Biochemist: The target is a glutaredoxin family protein from an unclassified Prochlorococcus, and the binder is a small helical protein.
Target sequence: MAAFSLVLYTRKGCCLCEGLEKKLRELKLNKVTPQLSLRVVDIDHQLTPADVRERYNLEVPVMCIGPSDSLHKLIPLPRVSPRLNGEGLLKWLQKTCLNALESF
Starting binder sequence: PSEDEELEAFARFARLLKRILRHFLEKRVGNQSPKIRALRELYYDIEFFLWIFPERDEDDYEMLRQLRRRIMRRIRRNRRAVRRAVREYLADQ

The predicted pose of the binder on its target:
């Protein structure tokens, strides 16, 4: 089990969300340090809290990172360019996740 | 006008429409009606266009043309809802 989760907040009909989710699922996230597990959250799902839906309403896609056992401590990551994919996206994630986790 | 000039004019229009749609949609967070979902899809297509356009390279132009066409089609198909969003925006200024 990865100690940290990369959380992607999405919404149906969001083209940028769909593209980013596909790219993330194709990545080898176990090669990122620290190792990450991907969690995808549809903000319109019945079980998704209303405050999450309000917070990310038109901001999706939003990626956050935090300890897998303390999801109340999620840190939002910068918005990623839709032009990044493959190795470029993986390198961007490596740098960005490490920078974000320094605050822990 | 050149293609870049036409796309820049479109980008200016898209930025204004993005502001209008954001104002309208921020009040309707949990609304899942077909009309509101269609306006969200329009909003996201506009965001995609506006993200790519400033740093575009020659490989991006077909994508930008397709996005512009799709955005205009969504506006045409949802003309009443877009007009309502415009009226609400103007009333609230």
């Amino acid at each position: 089990m990865a100690a940290f989760s990369l959380v992607l907040y999405t919404r149906k009909g969001c083209c940028l969300c769909e593209g980013l989710e596909k790219k993330l699922r194709e990545l080898k996230l176990n090669k990122v340090t620290p190792q990450l597990s991907l969690r995808v959250v549809d903000i319109d799902h019945q079980l998704t809290p209303a405050d999450v839906r309000e917070r990310y309403n038109l901001e999706v896609p939003v990626m956050c990172i935090g300890p897998s056992d303390s999801l109340h401590k999620l840190i939002p990551l910068p918005r990623v360019s839709p032009r990044l994919n493959g190795e470029g996206l993986l390198k961007w994630l490596q740098k960005t996740c490490l920078n974000a986790l320094e605050s822990f | 006008p050149s293609e870049d000039e036409e796309l820049e004019a479109f980008a200016r229009f898209a930025r204004l429409l993005k502001r209008i749609l954001r104002h309208f949609l921020e009040k309707r967070v949990g609304n899942q009606s077909p009309k509101i979902r269609a306006l969200r899809e329009l909003y996201y297509d506009i965001e995609f266009f506006l993200w790519i356009f400033p740093e575009r390279d020659e490989d991006d132009y077909e994508m930008l043309r397709q996005l512009r066409r799709r955005i205009m089609r969504r506006i045409r198909r949802n003309r009443r809802a877009v007009r309502r969003a415009v009226r609400e925006y103007l009333a609230d200024q």

Structural biologist: Nothing here has been measured in a lab: the structures are computed, and each effect is called from how a structure prediction model scores the interface.

Biochemist: Take the starting design as the current lead. True or false: glutamate in place of the binder's Gln32 makes it a weaker binder of the target.

Structural biologist: True, it is predicted to become much weaker, so the lead stays as it was. Gln32 sits in a loop and hydrogen-bonds to the target's Asp44. Glutamate is about the same size but negatively charged, so it probably repels that aspartate. The model no longer finds a docked arrangement it trusts.

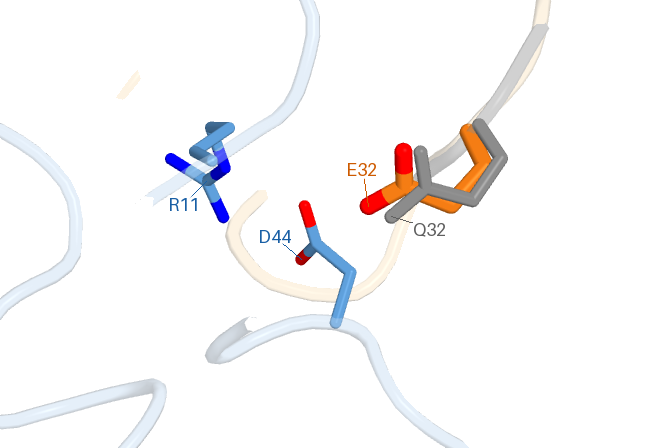
Glutamate in place of the binder's Gln32 (old side chain gray, new one orange), with the target's Arg11 and Asp44 in blue. Each close-up shows one of several predicted models, with close polar atoms joined by dashes; the description keeps to bonds found in a majority of the models.

Biochemist: Sort alanine in place of the binder's Glu26 into one of three bins: stronger binder, weaker binder, or no change.

Structural biologist: No change, by the prediction, and the lead is kept. Glu26, on the first helix, only grazes the target's Asn57 and Leu58, and alanine does the same. A side chain with so little contact probably has little to lose.

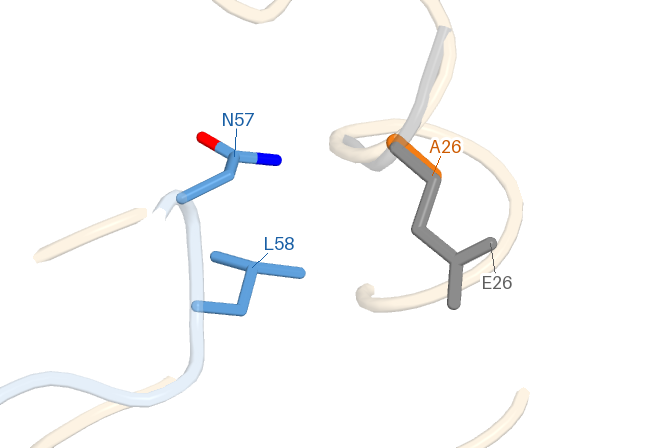
Alanine in place of the binder's Glu26, near the target's Asn57 and Leu58.

Biochemist: Next, four mutations together: arginine in place of Lys18, tyrosine in place of Phe24, leucine in place of Asp45 and glutamate in place of Trp51. Would binding to the target suffer?

Structural biologist: No, binding is predicted to improve, and this design becomes the current lead. Lys18 and Phe24, on the first helix, have no steady contact before or after. On the second helix, Asp45 merely grazed the target's Cys15, while Leu45 packs against it. Trp51 lay across Arg79, Val80, Ser81 and Pro82; Glu51 keeps Arg79 and Pro82 and adds a salt bridge to Arg79, as the binder's Glu47 lets go of its own. Opposite charge at Arg79 and a greasy side chain at Cys15 both look favorable, but the mutations can't be credited separately.

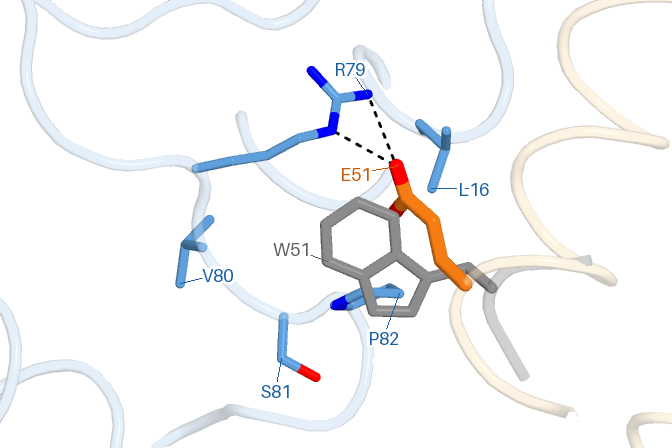
Glutamate in place of the binder's Trp51, with the target's Leu16, Arg79, Val80, Ser81 and Pro82.

Biochemist: True or false: phenylalanine in place of the binder's Tyr44 makes the lead a weaker binder.

Structural biologist: False, it is predicted to become a stronger one, and Phe44 is carried forward. Tyr44, on the second helix, hydrogen-bonds to the target's Arg11 and to the backbone of Asn57. Phenylalanine gives up both bonds, yet still packs on Arg11, Cys14 and Val60, and now on Leu58 too. The likely reason is that this largely nonpolar spot suits a plain aromatic ring better than one carrying a hydroxyl.

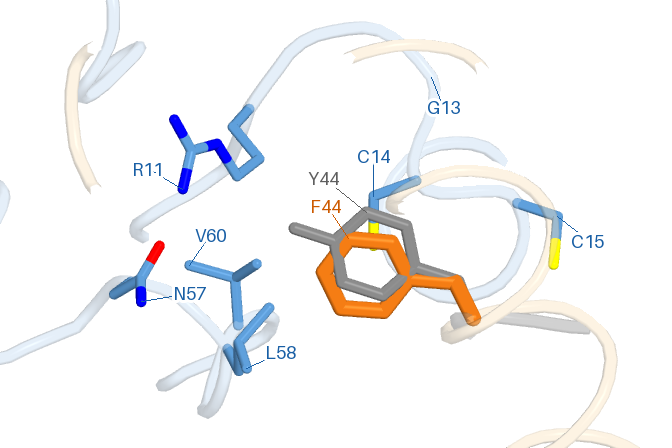
Phenylalanine in place of the binder's Tyr44, with the target's Arg11, Gly13, Cys14, Cys15, Asn57, Leu58 and Val60.

Biochemist: Now aspartate in place of the binder's new Glu51. Stronger binder, weaker binder, or no change?

Structural biologist: Weaker binder, the model predicts, so Glu51 stays. Aspartate keeps both the salt bridge to the target's Arg79 and the packing on Pro82. Nearby, the binder's Glu47 turns to Arg79 as well and leaves Leu16. Aspartate's shorter side chain may simply fit less well, though the contacts only partly explain the drop.

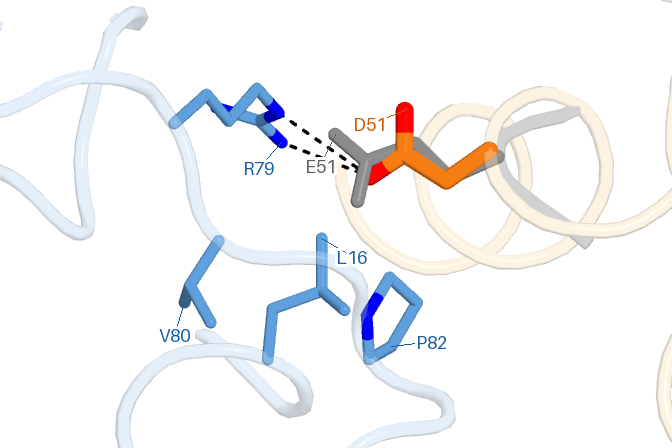
Aspartate in place of the binder's Glu51, with the target's Leu16, Arg79, Val80 and Pro82.

Biochemist: If leucine replaced Phe44, arginine replaced Glu51 and lysine replaced Glu55, all at once, would binding suffer?

Structural biologist: Yes, binding is expected to suffer badly, and the lead is unchanged. Phe44 packs on Arg11, Cys14, Leu58 and Val60, Glu51 pairs with Arg79, and Glu55, in a loop, bonds through its backbone to Arg83. With all three replaced, no trustworthy docking remains to inspect. Positive charges facing the target's arginines are a plausible cause, but the share of each mutation is unknown.

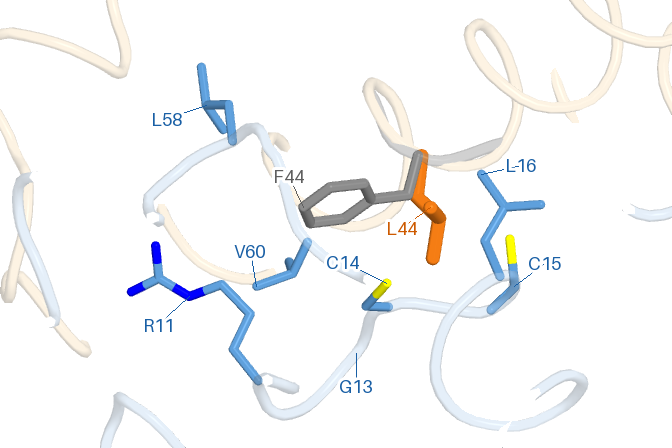
Leucine in place of the binder's Phe44, laid onto the earlier design's pose, with the target's Arg11, Gly13, Cys14, Cys15, Leu16, Leu58 and Val60.

Biochemist: True or false: lysine in place of Arg22, phenylalanine in place of Leu25, aspartate in place of Glu41 and tyrosine in place of Asp57 together make a weaker binder.

Structural biologist: True, much weaker by prediction, so none is kept. Arg22 and Leu25, on the first helix, pack on the target's Leu58; Glu41, on the second, packs on Gly13; Asp57, in a loop, forms a salt bridge with Arg83. The model can't place the changed binder with confidence. Tyrosine can't replace aspartate's charge at Arg83, which may contribute, but the four effects can't be untangled.

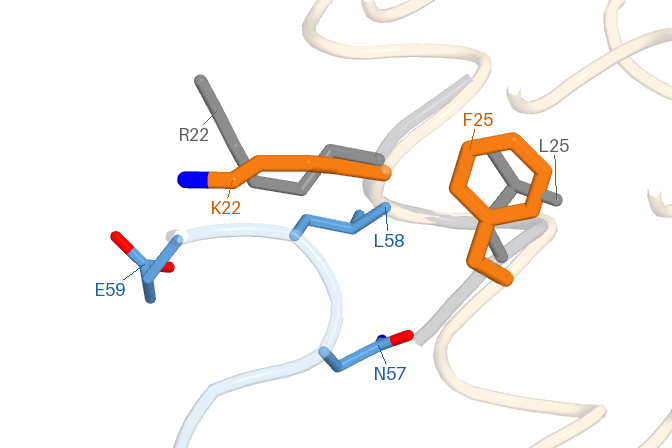
Lysine in place of the binder's Arg22 and phenylalanine in place of Leu25, laid onto the earlier design's pose, with the target's Asn57, Leu58 and Glu59.

Biochemist: Sort histidine in place of the binder's Glu41: stronger, weaker, or no change?

Structural biologist: Weaker, according to the model, and Glu41 remains. Either residue packs on the target's Gly13, so the contacts don't explain the loss. One possibility is charge: glutamate's negative charge suits a stretch that includes Arg11 and Lys12, and histidine lacks it.

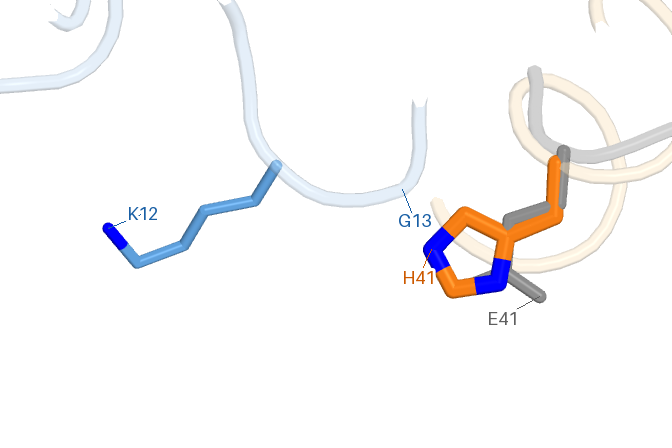
Histidine in place of the binder's Glu41, with the target's Lys12 and Gly13.

Biochemist: If leucine replaced the binder's Tyr43, would binding suffer?

Structural biologist: Yes, severely, by the prediction, and Tyr43 stays. This second-helix tyrosine packs on the target's Leu58. Leucine is also nonpolar, but it is smaller and has no ring, and the confident docking disappears. The size or aromatic character of tyrosine therefore seems to matter here, beyond mere greasiness.

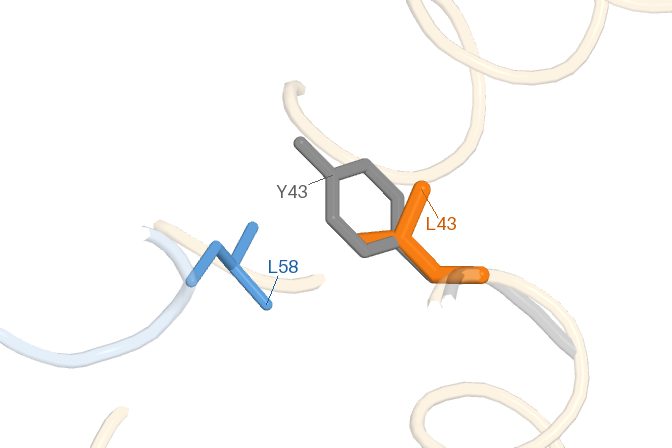
Leucine in place of the binder's Tyr43, laid onto the earlier design's pose, with the target's Leu58.

Biochemist: Three second-helix mutations now: valine in place of Ile36, threonine in place of Glu47 and glutamate in place of Phe48. True or false: the binder becomes weaker.

Structural biologist: False, it is predicted to become stronger, and all three are carried into the new lead. Residue 36 has no steady contact either way. Thr47 still packs on the target's Leu16. Glu48 keeps Cys15 and Leu16 but gives up Pro82, which the binder's Ile52 takes over, while Asp60 now packs on Arg83. That rearrangement may help, though nothing here shows which mutation is responsible.

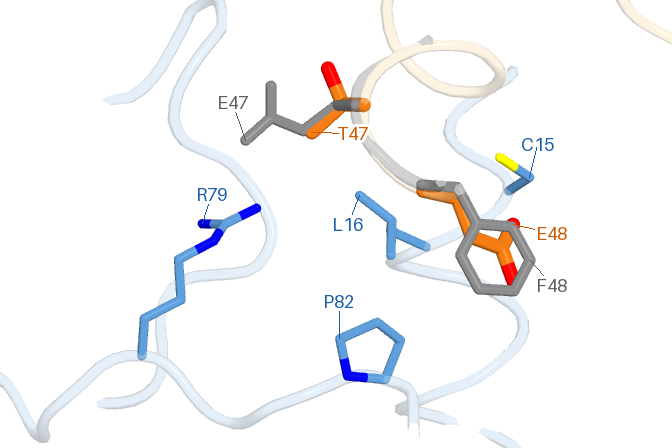
Glutamate in place of the binder's Phe48 and threonine in place of Glu47, with the target's Cys15, Leu16, Arg79 and Pro82.

Biochemist: On that lead, sort this trio: lysine in place of Arg22, lysine in place of Phe44 and leucine in place of Glu48.

Structural biologist: Weaker binder, by a wide predicted margin, so the lead stands. Arg22 packs on the target's Leu58 and pairs with Glu59, Phe44 fills the space among Arg11, Cys14, Leu58 and Val60, and Glu48 touches Cys15 and Leu16. No reliable docking survives. A charged lysine near Arg11, in place of a nonpolar ring, is a likely contributor, but the trio was only judged together.

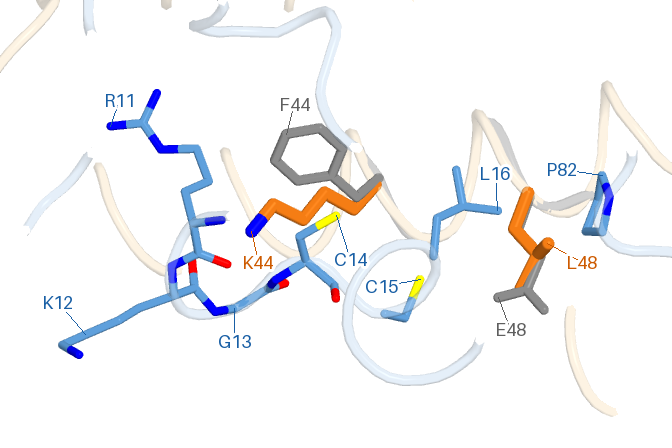
Lysine in place of the binder's Phe44 and leucine in place of Glu48, laid onto the earlier design's pose, with the target's Arg11, Lys12, Gly13, Cys14, Cys15, Leu16 and Pro82.

Biochemist: Would binding suffer with tryptophan in place of Arg40, methionine in place of Tyr43 and valine in place of Asp60?

Structural biologist: Yes, greatly, the model suggests, and the lead is kept. Arg40 packs on the target's Arg11 despite their like charges, Tyr43 packs on Leu58, and Asp60, on the third helix, pairs with Arg83. Again the docking can't be trusted. Valine can't form that salt bridge, and methionine, like leucine before it, has no ring, but blame can't be divided.

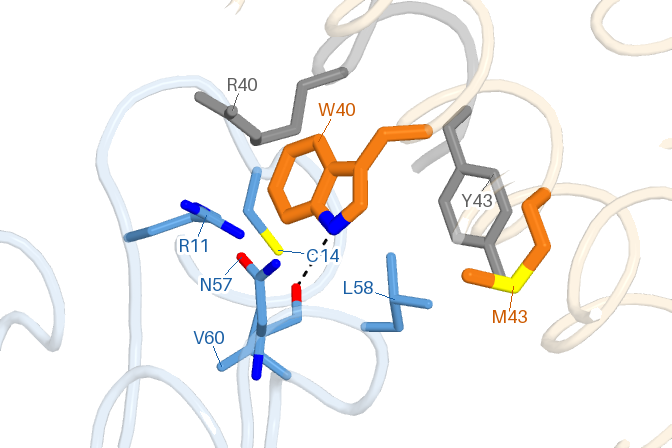
Tryptophan in place of the binder's Arg40 and methionine in place of Tyr43, with the target's Arg11, Cys14, Asn57, Leu58 and Val60.

Biochemist: True or false: glutamate in place of Asp4, alanine in place of Arg37 and phenylalanine in place of Glu48 make a weaker binder.

Structural biologist: False; predicted binding barely shifts, and the lead doesn't change. Residues 4 and 37 have no steady contact before or after. Phe48 regains the target's Pro82 alongside Cys15 and Leu16, but Ile52 leaves Pro82 and Asp60 stops packing on Arg83. Those gains and losses may roughly cancel.

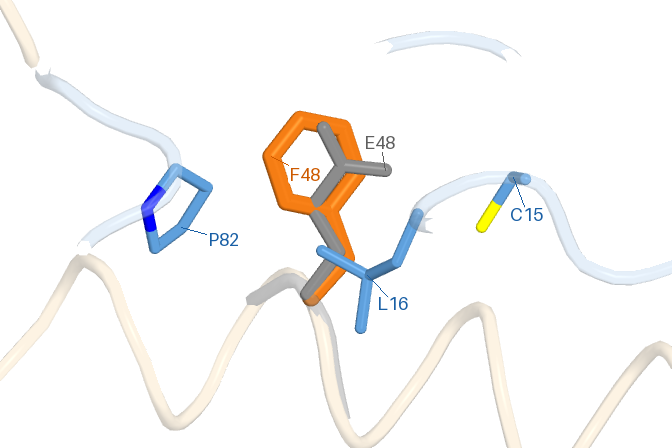
Phenylalanine in place of the binder's Glu48, with the target's Cys15, Leu16 and Pro82.

Biochemist: Sort glutamine in place of the binder's Phe44, on its own.

Structural biologist: Weaker binder, and much weaker by prediction, so Phe44 stays. Glutamine still packs on the target's Cys14 and hydrogen-bonds to the backbone of Val60, but the packing on Arg11, Leu58 and Val60 is gone. Farther off, Val29 loses its backbone bond to Arg11, and Gln32 its bond to Asp44. One new hydrogen bond apparently can't make up for a lost nonpolar ring.

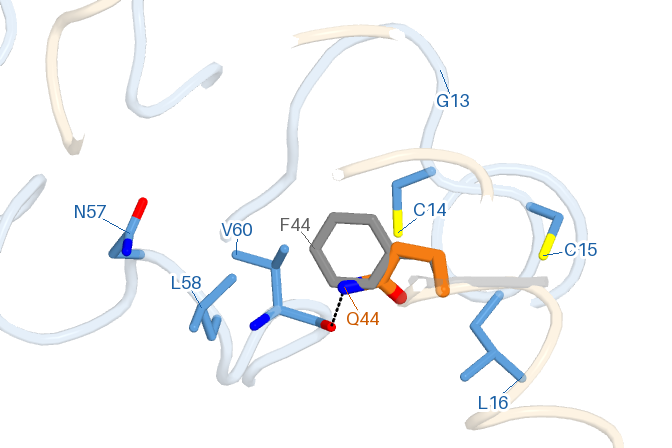
Glutamine in place of the binder's Phe44, with the target's Gly13, Cys14, Cys15, Leu16, Asn57, Leu58 and Val60.

Biochemist: If glutamine replaced Arg40, tryptophan replaced Glu55 and histidine replaced Arg70, would binding suffer?

Structural biologist: Yes, heavily, by the prediction, and the lead holds. Gln40 only grazes the target's Arg11, Trp55 loses even the slight touch Glu55 had on Arg83, and residue 70 has no steady contact either way. The whole binder shifts, and Val29, Gln32 and Leu45 lose their contacts with Arg11, Asp44 and Cys15. Removing Arg40's like charge near Arg11 might have been expected to help, but it brings no visible benefit in this company. The contacts don't show which mutation moves the binder.

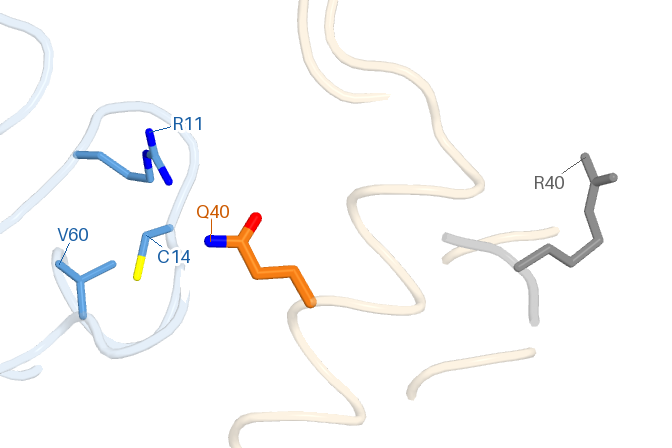
Glutamine in place of the binder's Arg40, with the old binder laid onto the new pose and the target's Arg11, Cys14 and Val60.

Biochemist: True or false: proline in place of Thr47, tyrosine in place of Glu48 and glutamate in place of Asp60 weaken the binder.

Structural biologist: True, the model predicts a much weaker binder, so the lead is retained. Pro47 still packs on the target's Leu16, and Tyr48 adds Pro82 to Cys15 and Leu16. Glu60 keeps its salt bridge to Arg83 but not its packing there. Ile52 gains a backbone bond to Arg83 yet leaves Pro82, and Asp57 loses its salt bridge. Proline tends to disrupt helices, which could be the trouble, but the three came together.

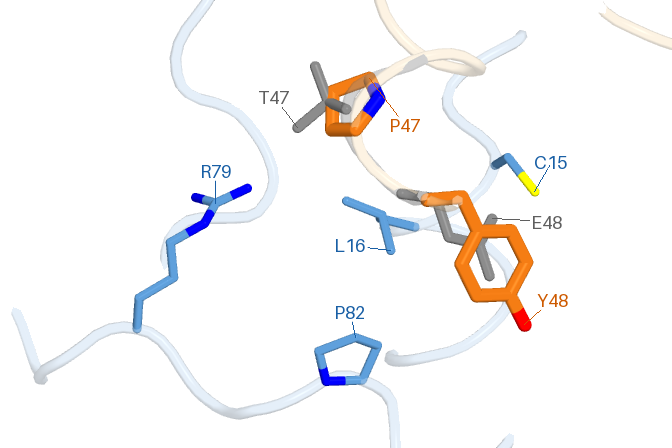
Tyrosine in place of the binder's Glu48 and proline in place of Thr47, with the target's Cys15, Leu16, Arg79 and Pro82.

Biochemist: So which design comes out best overall?

Structural biologist: The one that gained Val36, Thr47 and Glu48, on top of Arg18, Tyr24, Leu45, Glu51 and Phe44. It is predicted to bind far better than the starting design.
Best binder sequence: PSEDEELEAFARFARLLRRILRHYLEKRVGNQSPKVRALRELYFLITEFLEIFPERDEDDYEMLRQLRRRIMRRIRRNRRAVRRAVREYLADQ

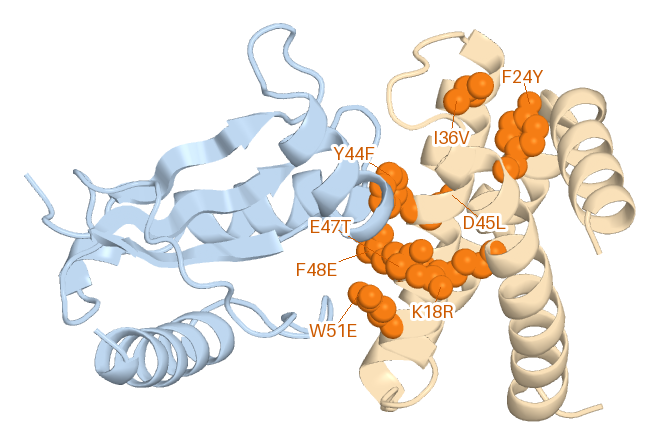
The whole complex, with the target in pale blue, the binder in pale orange and the side chains that differ from the start as orange spheres.

Biochemist: What does this target want from a binder?

Structural biologist: The predictions favor a nonpolar aromatic ring at binder position 44, against the target's Arg11, Cys14, Leu58 and Val60. Phenylalanine beats tyrosine there, and glutamine alone is very costly. Leucine and lysine appear only in failing groups. Position 43 favors tyrosine against Leu58, since leucine alone fails.

Biochemist: And the charged positions?

Structural biologist: Match charge to the target. Glutamate at 51 suits Arg79, and is preferred to the shorter aspartate. Glutamate at 41 does better than histidine. Acidic residues at 57 and 60 pair with Arg83, though their replacements were only tried in groups. Position 32 favors neutral glutamine facing Asp44; avoid a negative charge there.

Biochemist: Where is the evidence thinner?

Structural biologist: Leu45 at Cys15, and Arg22 and Leu25 at Leu58, look useful but were never tested alone. Position 48 seems to accept glutamate or phenylalanine, and position 26 tolerates alanine. Proline at 47 is best avoided within a helix, though that rests on a combined change.